# A nanobody against the killer suppression protein HigA

Target, killer suppression protein HigA from Hyphomicrobiales: MELAFETFELRSICERRRAATAAIGQAAARELEQRLADLVASDDVEMLSTLFPGEILDRTPTERSIRLQAGYDIIFCASHVKTPKLPCGATDWANVSRIRITGIEPVHG

Starting nanobody, numbered sequentially along the chain: DVQLVESGGGLVQPGGSLRLSCAASESIFGVKSLAWYRQGPGEQRELVAVILSSGTTGYADSVKGRFTISRDNAKNMVYLLMSNLRPEDTAVYYCNRSRKPPWGQGTQVTVSS

Predicted starting complex, target first:
Amino acid sequence: MELAFETFELRSICERRRAATAAIGQAAARELEQRLADLVASDDVEMLSTLFPGEILDRTPTERSIRLQAGYDIIFCASHVKTPKLPCGATDWANVSRIRITGIEPVHG
Amino acid sequence: DVQLVESGGGLVQPGGSLRLSCAASESIFGVKSLAWYRQGPGEQRELVAVILSSGTTGYADSVKGRFTISRDNAKNMVYLLMSNLRPEDTAVYYCNRSRKPPWGQGTQVTVSS
């Protein structure tokens, strides 16, 4: 699937190991690198939920997150020219194959 | 374009086993994901199992522990080993690299006493 990034800083953290380590620590940086590789290899968000059960969390009708065991959430939304939507207006994640990373946040208890 | 052809379906009793095969028309080396989908009578097509080029696998909850996906890059084959089959596994099974067309003809699996 295709990845985009909301900001230059997020792209740097996601594409550069040293930037990731400085921002979220070595353990989370390794886990982030592994999950991003799996994102690129996967065809859509449904495959991610099948590959990583319990790690893909709903946040809002248009946002989901990937929860790293190292205590960070990777937040994303769909990034299609015309985003697939359910009748209720929520993102139709089964048909999403392009996402934008919008944040990386520590998990607070 | 890689063409994928499903085979190995049939009629089997509950508790039985089958191995489905998916033959690719050309090398699957560069194909990052390969998956099995199924569609039962009057149902939507659902993802059953996925295998990434890294070897990482995933399964729908309904088949976890009973089905095993594998790939043989040397033979350009993807397999689905189905064990402990149940009537609710009755469906046409499709092999594809994505949820998008084109779809093959599929292979019918019928689990019935």

Every structure and effect described here comes from computational prediction, not from measurement.

## CDR3 and the loop around target D43

Round 1 made the mutation S98→P in the binder's CDR3, where the serine rested against target D43. The variant ranked worse than the starting design, which remained the current lead. The proline lay against target M47 instead, while binder R99 lost its salt bridge to target E46 and binder L47 lost contact with target M47. Proline restricts the backbone and may have unsettled the neighboring arginine, a cost that new hydrogen bonds to target D38 and D43 apparently did not repay.

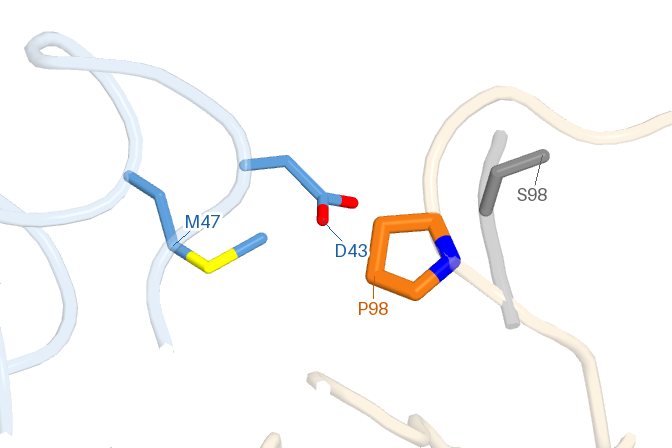
S98→P near target D43 and M47, with the old binder laid onto the new pose, the old side chain gray, the new one orange and target residues blue. In every panel, a dashed line is a polar contact in that particular model; the text goes by what most predictions agree on, which may be fewer bonds.

Round 2 combined L52→Y/R99→I. In CDR2, L52 sat against target A41 and L51, while R99 formed salt bridges with target D44 and E46 and leaned on target A94. The pair ranked far lower than the current lead, and the complex could not be modelled reliably. Isoleucine cannot pair with a carboxylate, and tyrosine may have crowded the leucine's site, but the two effects could not be separated.

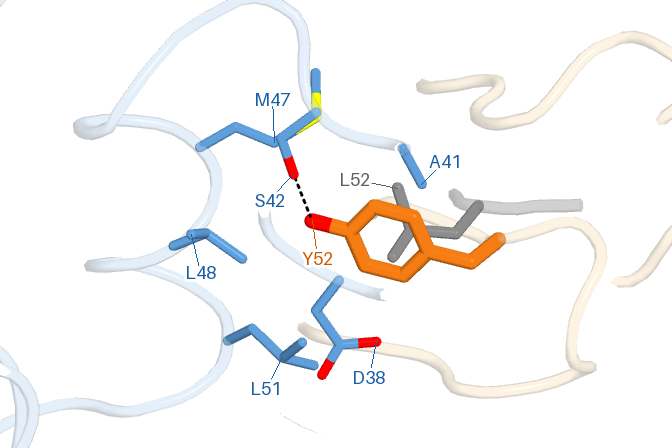
L52→Y with target D38, A41, S42, M47, L48 and L51.

In round 3, S98→R placed a long, positive side chain where serine met target D43. The mutation was predicted to be neutral and was not kept. The arginine only grazed D43 and formed no salt bridge, although binder S54 gained a hydrogen bond to target D38. Having an opposite charge nearby was evidently not enough.

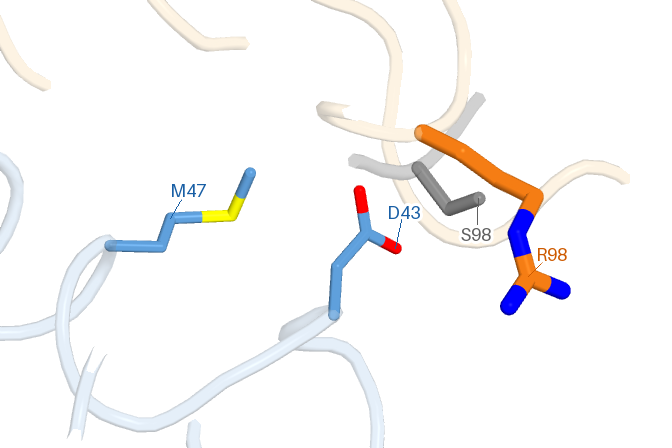
S98→R with target D43 and M47.

Round 4 tested R97→G, removing a CDR3 side chain that only brushed target D43 and M47. This ranked worse, so the arginine stayed. Glycine remained marginally in touch with D43, and binder S33 gained a hydrogen bond to that aspartate, but binder S98 lost its hold on it. R97 may have helped shape the loop, which a flexible glycine would do less well.

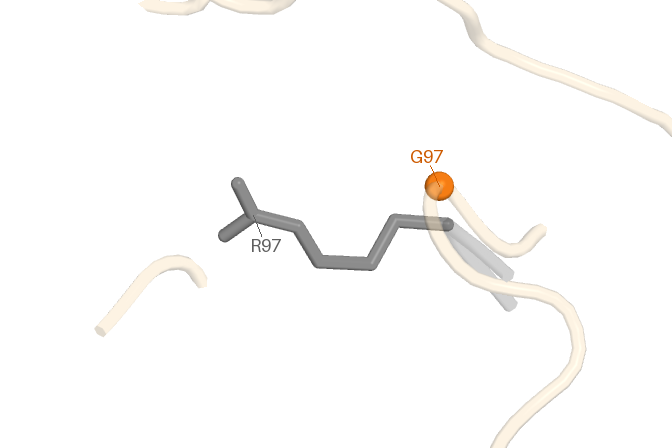
R97→G, with no target residue close enough to be drawn.

## The helical face at target M47, T50 and L51, and the loop beside it

Round 5 introduced V50→M in CDR2, where valine nestled against target M47, T50 and L51. The change was predicted to be deleterious and was dropped. Methionine reached the same residues, and binder S54 and T56 gained hydrogen bonds to target D38. However, binder S33 and L47 came away from target M47, and binder S98 from target D43. The longer side chain probably propped apart surfaces that the compact valine allowed to meet.

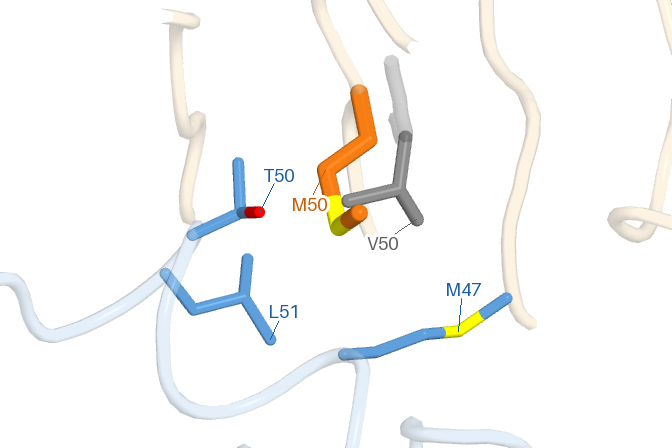
V50→M with target M47, T50 and L51.

Round 6 returned to the serine resting on target D43, with S98→T. The variant ranked about level with the current lead and did not replace it. Threonine kept the same contact, and its extra methyl group seemed to find nothing useful to do.

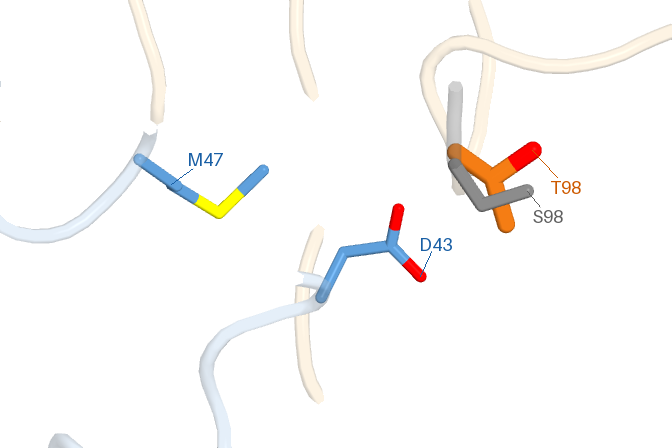
S98→T with target D43 and M47.

Round 7 paired G58→S/R99→Y. The CDR2 glycine skimmed target T50 and L51, and the arginine bridged to target D44 and E46. The result ranked far worse, with no dependable placement of the binder. As in round 2, a large drop accompanied the loss of R99, suggesting that the acidic patch needed its positive charge. Each variant carried a second mutation, however, so this remained an inference.

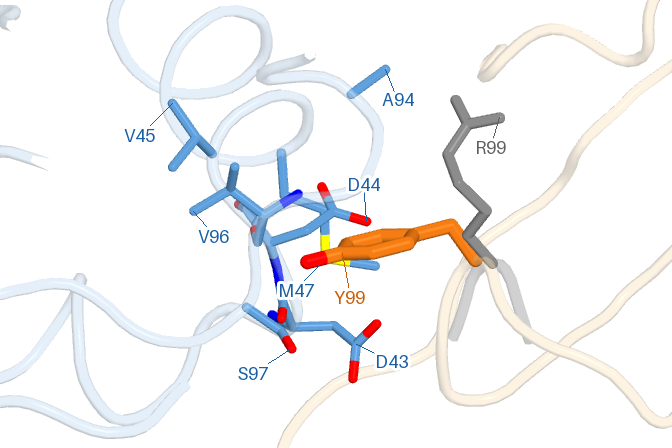
R99→Y, laid onto the earlier design's pose, with target D43, D44, V45, M47, A94, V96 and S97.

## CDR1 and the edges of the interface

Round 8 made V31→K at a CDR1 position with no persistent contact with the target. The variant ranked better than the starting design and became the current lead. The lysine made no lasting contact either, so the contacts did not explain the gain. An indirect effect on the loop was one possibility.

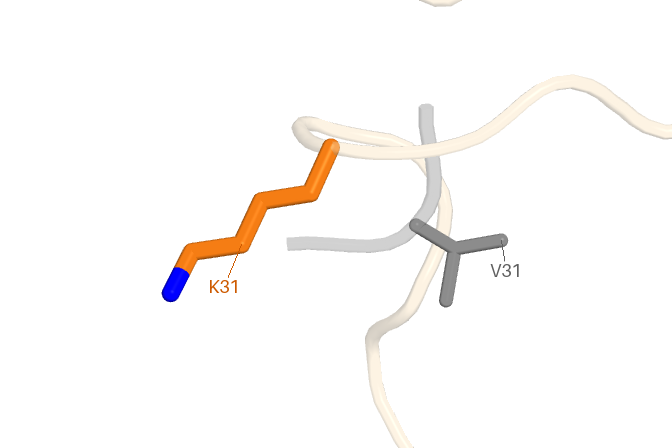
V31→K, with no target residue close enough to be drawn.

Round 9 applied K32→R/G58→I/S98→K. In the current lead, K32 lightly touched target A41, G58 skimmed target T50 and L51, and S98 rested on target D43. Together the mutations were predicted to be strongly deleterious, and the binding arrangement became uncertain. Isoleucine may have been too bulky where glycine lay close to the helix. That would fit round 7, although position 58 was never changed alone.

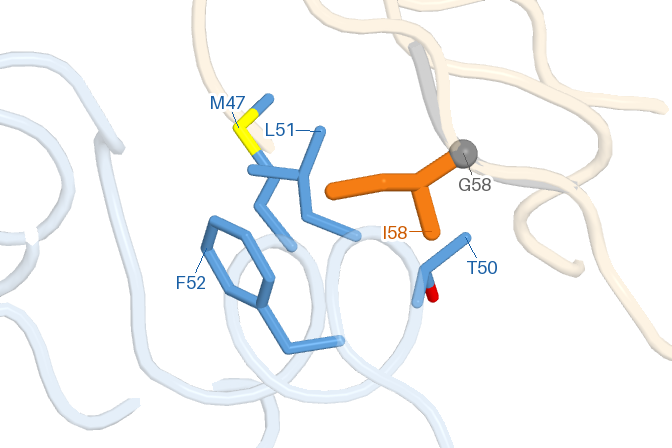
G58→I, laid onto the earlier design's pose, with target M47, T50, L51 and F52.

Round 10 brought together S33→Y/T56→N/T57→V. S33 in CDR1 lay against target M47, while in CDR2, T56 leaned on target F52 and T57 brushed target L51. This variant ranked far lower and gave no trustworthy model of the complex. A tyrosine ring may not have fitted the serine's space, or asparagine may have been a poorer partner for the target's phenylalanine.

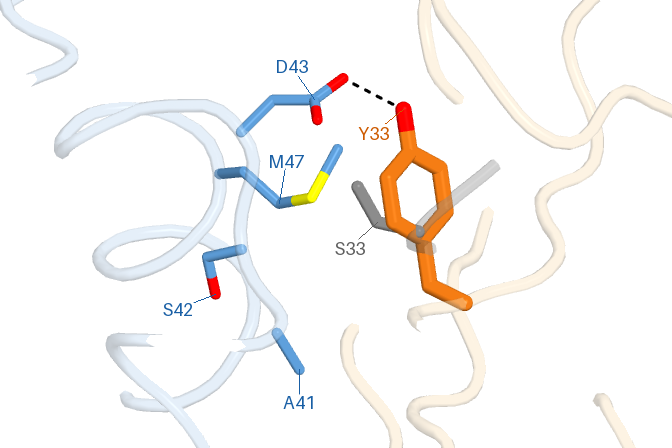
S33→Y with target A41, S42, D43 and M47.

In round 11, T57→N/S98→R replaced the threonine at the edge of target L51 and the serine on target D43. The combination ranked worse than the current lead. Asparagine still only brushed L51, arginine made glancing contacts with target D43, D44 and M47, and binder T56 gained a hydrogen bond to target D38. Since S98→R had been neutral in the starting design, the cost may have come from N57 or from the combination.

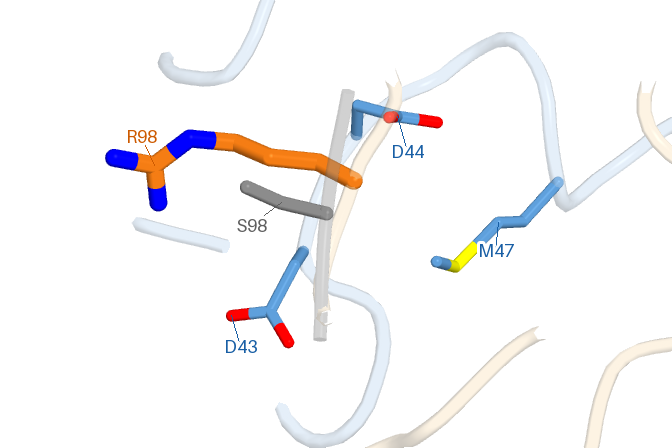
S98→R with target D43, D44 and M47.

Round 12 tried F29→L/S33→A/T57→I. F29 in CDR1 had no stable target contact, S33 lay against target M47, and T57 bordered target L51. The set was predicted to be deleterious, leaving the current lead unchanged. The new residues had much the same contacts as the old, but binder L47, in the framework, lost touch with target E46, while binder S54 and T56 gained hydrogen bonds to target D38. The binder may have settled slightly differently, with no single mutation clearly responsible.

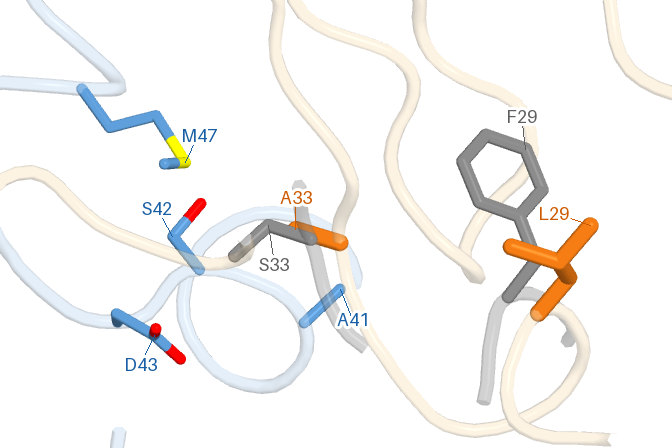
S33→A and F29→L with target A41, S42, D43 and M47.

Round 13 combined K31→I/S33→A/T57→N. K31 had no steady partner on the target, S33 met target M47, and T57 grazed target L51. The variant ranked higher, and all three mutations passed into the current lead. I31 remained out of contact, A33 lightly touched target A41 and M47, and N57 grazed L51, so no new interaction accounted for the gain. A33 and N57 had each appeared in a lower-ranking variant, which showed how little a combination revealed about its parts. A positive charge at position 31 was evidently not required.

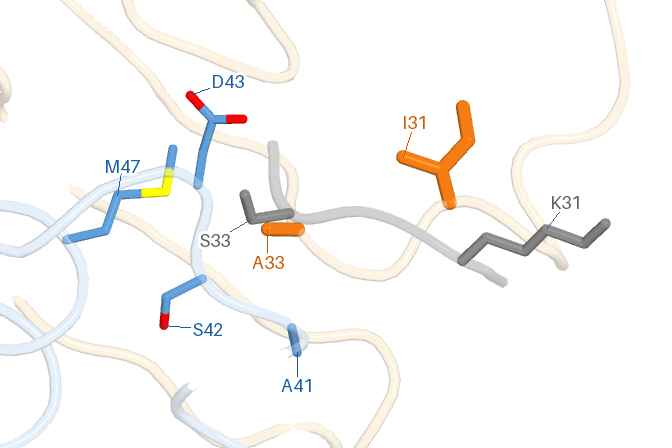
S33→A and K31→I with target A41, S42, D43 and M47.

## CDR2 along the target's helices

Round 14 made N57→Y/Y59→D, at binder positions that lay on the fringe of target L51 and T50, respectively. The pair was predicted to be beneficial and was carried into the current lead. Y57 and D59 kept the same faint contacts. Moving an aromatic ring nearer the leucine and adding an acid at the rim may have suited the local surface, but the contacts offered no clear explanation.

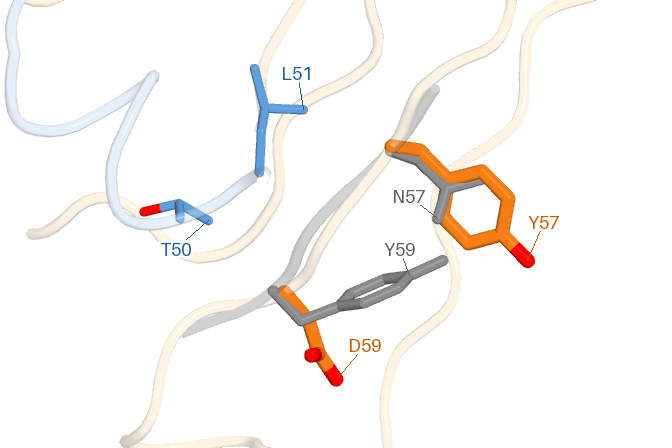
N57→Y and Y59→D with target T50 and L51.

Round 15 tested L52→E alone. In the current lead, this leucine fitted against target D38, A41 and L51. The mutation ranked far worse and was discarded. Glutamate still reached L51 but lost the contact with A41 and brought its negative charge close to D38. Repulsion between the carboxylates, together with the loss of nonpolar contact, was the likely cause.

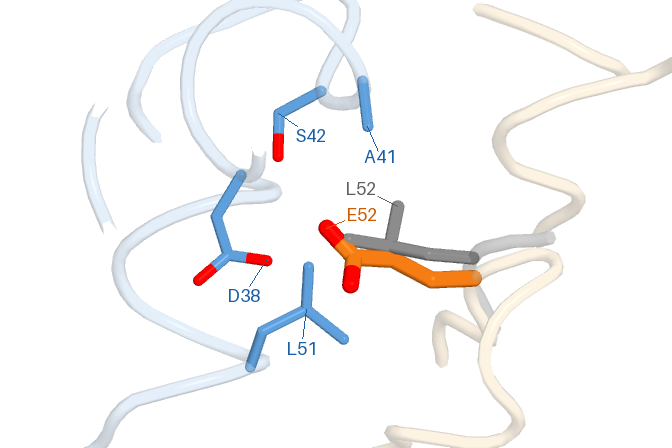
L52→E with target D38, A41, S42 and L51.

Round 16 introduced A35→T/L52→F/Y57→I. A35 in CDR1 just reached target M47, L52 fitted against target D38, A41 and L51, and Y57 brushed target L51. The variant ranked far lower than the current lead.

The binder shifted on the target. Its T35 still just reached M47, but its new phenylalanine met target D38, A41, L48 and F52 and no longer L51, and its I57 grazed target F52. Binder L47 gained contact with target L51, and hydrogen bonds formed to target D38 and Q34. Meanwhile, binder L47, V50 and S98 lost their contacts with target E46, T50 and D43, respectively. The ring may have been too large for the leucine's site, consistent with round 2, although neither aromatic residue was tested alone.

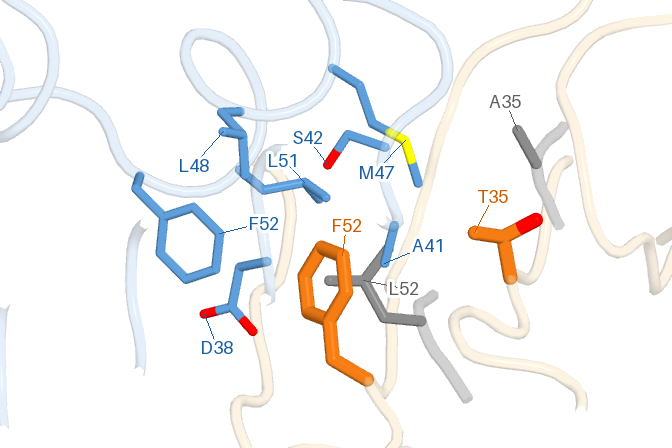
L52→F and A35→T with target D38, A41, S42, M47, L48, L51 and F52.

## The interface as a whole

The best design was the lead from round 14, which differed from the start by V31→I/S33→A/T57→Y/Y59→D. It ranked far better than the starting nanobody, and its interface was predicted with confidence.

Final sequence: DVQLVESGGGLVQPGGSLRLSCAASESIFGIKALAWYRQGPGEQRELVAVILSSGTYGDADSVKGRFTISRDNAKNMVYLLMSNLRPEDTAVYYCNRSRKPPWGQGTQVTVSS

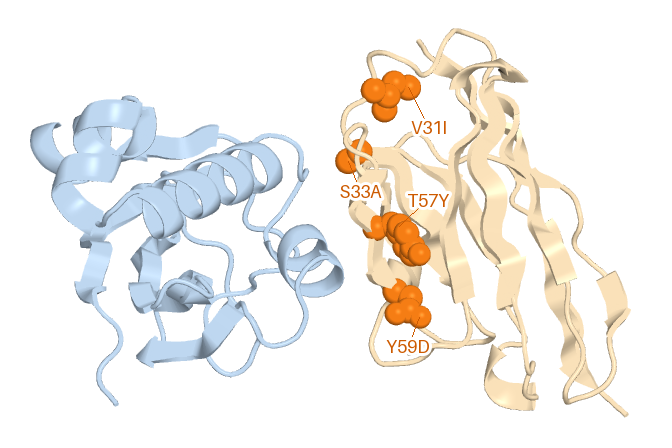
The final complex, with the target pale blue, the binder pale orange and the side chains that differ from the start as orange spheres.

The predictions favored a closely fitted, nonpolar center. Binder L47 covered target E46, M47 and T50, the compact V50 met target M47, T50 and L51, and L52 supplied a medium-sized aliphatic side chain against target D38, A41 and L51. Around them, binder K32 lay on target A41 and binder T56 on target F52. In CDR3, serine or threonine sufficed at position 98 beside target D43, while R99 provided a positive charge for target E46 and rested on target A94.

The predictions disfavored an acid at binder position 52, methionine at 50, glycine at 97 and proline at 98. With less certainty, because other mutations came along, they also disfavored replacing R99 or enlarging binder residues 33, 52 and 58. Extra hydrogen bonds to target D38 never accompanied a higher rank. The predicted gains came from variants that left L47, V50, L52 and R99 in place and changed the periphery of the interface.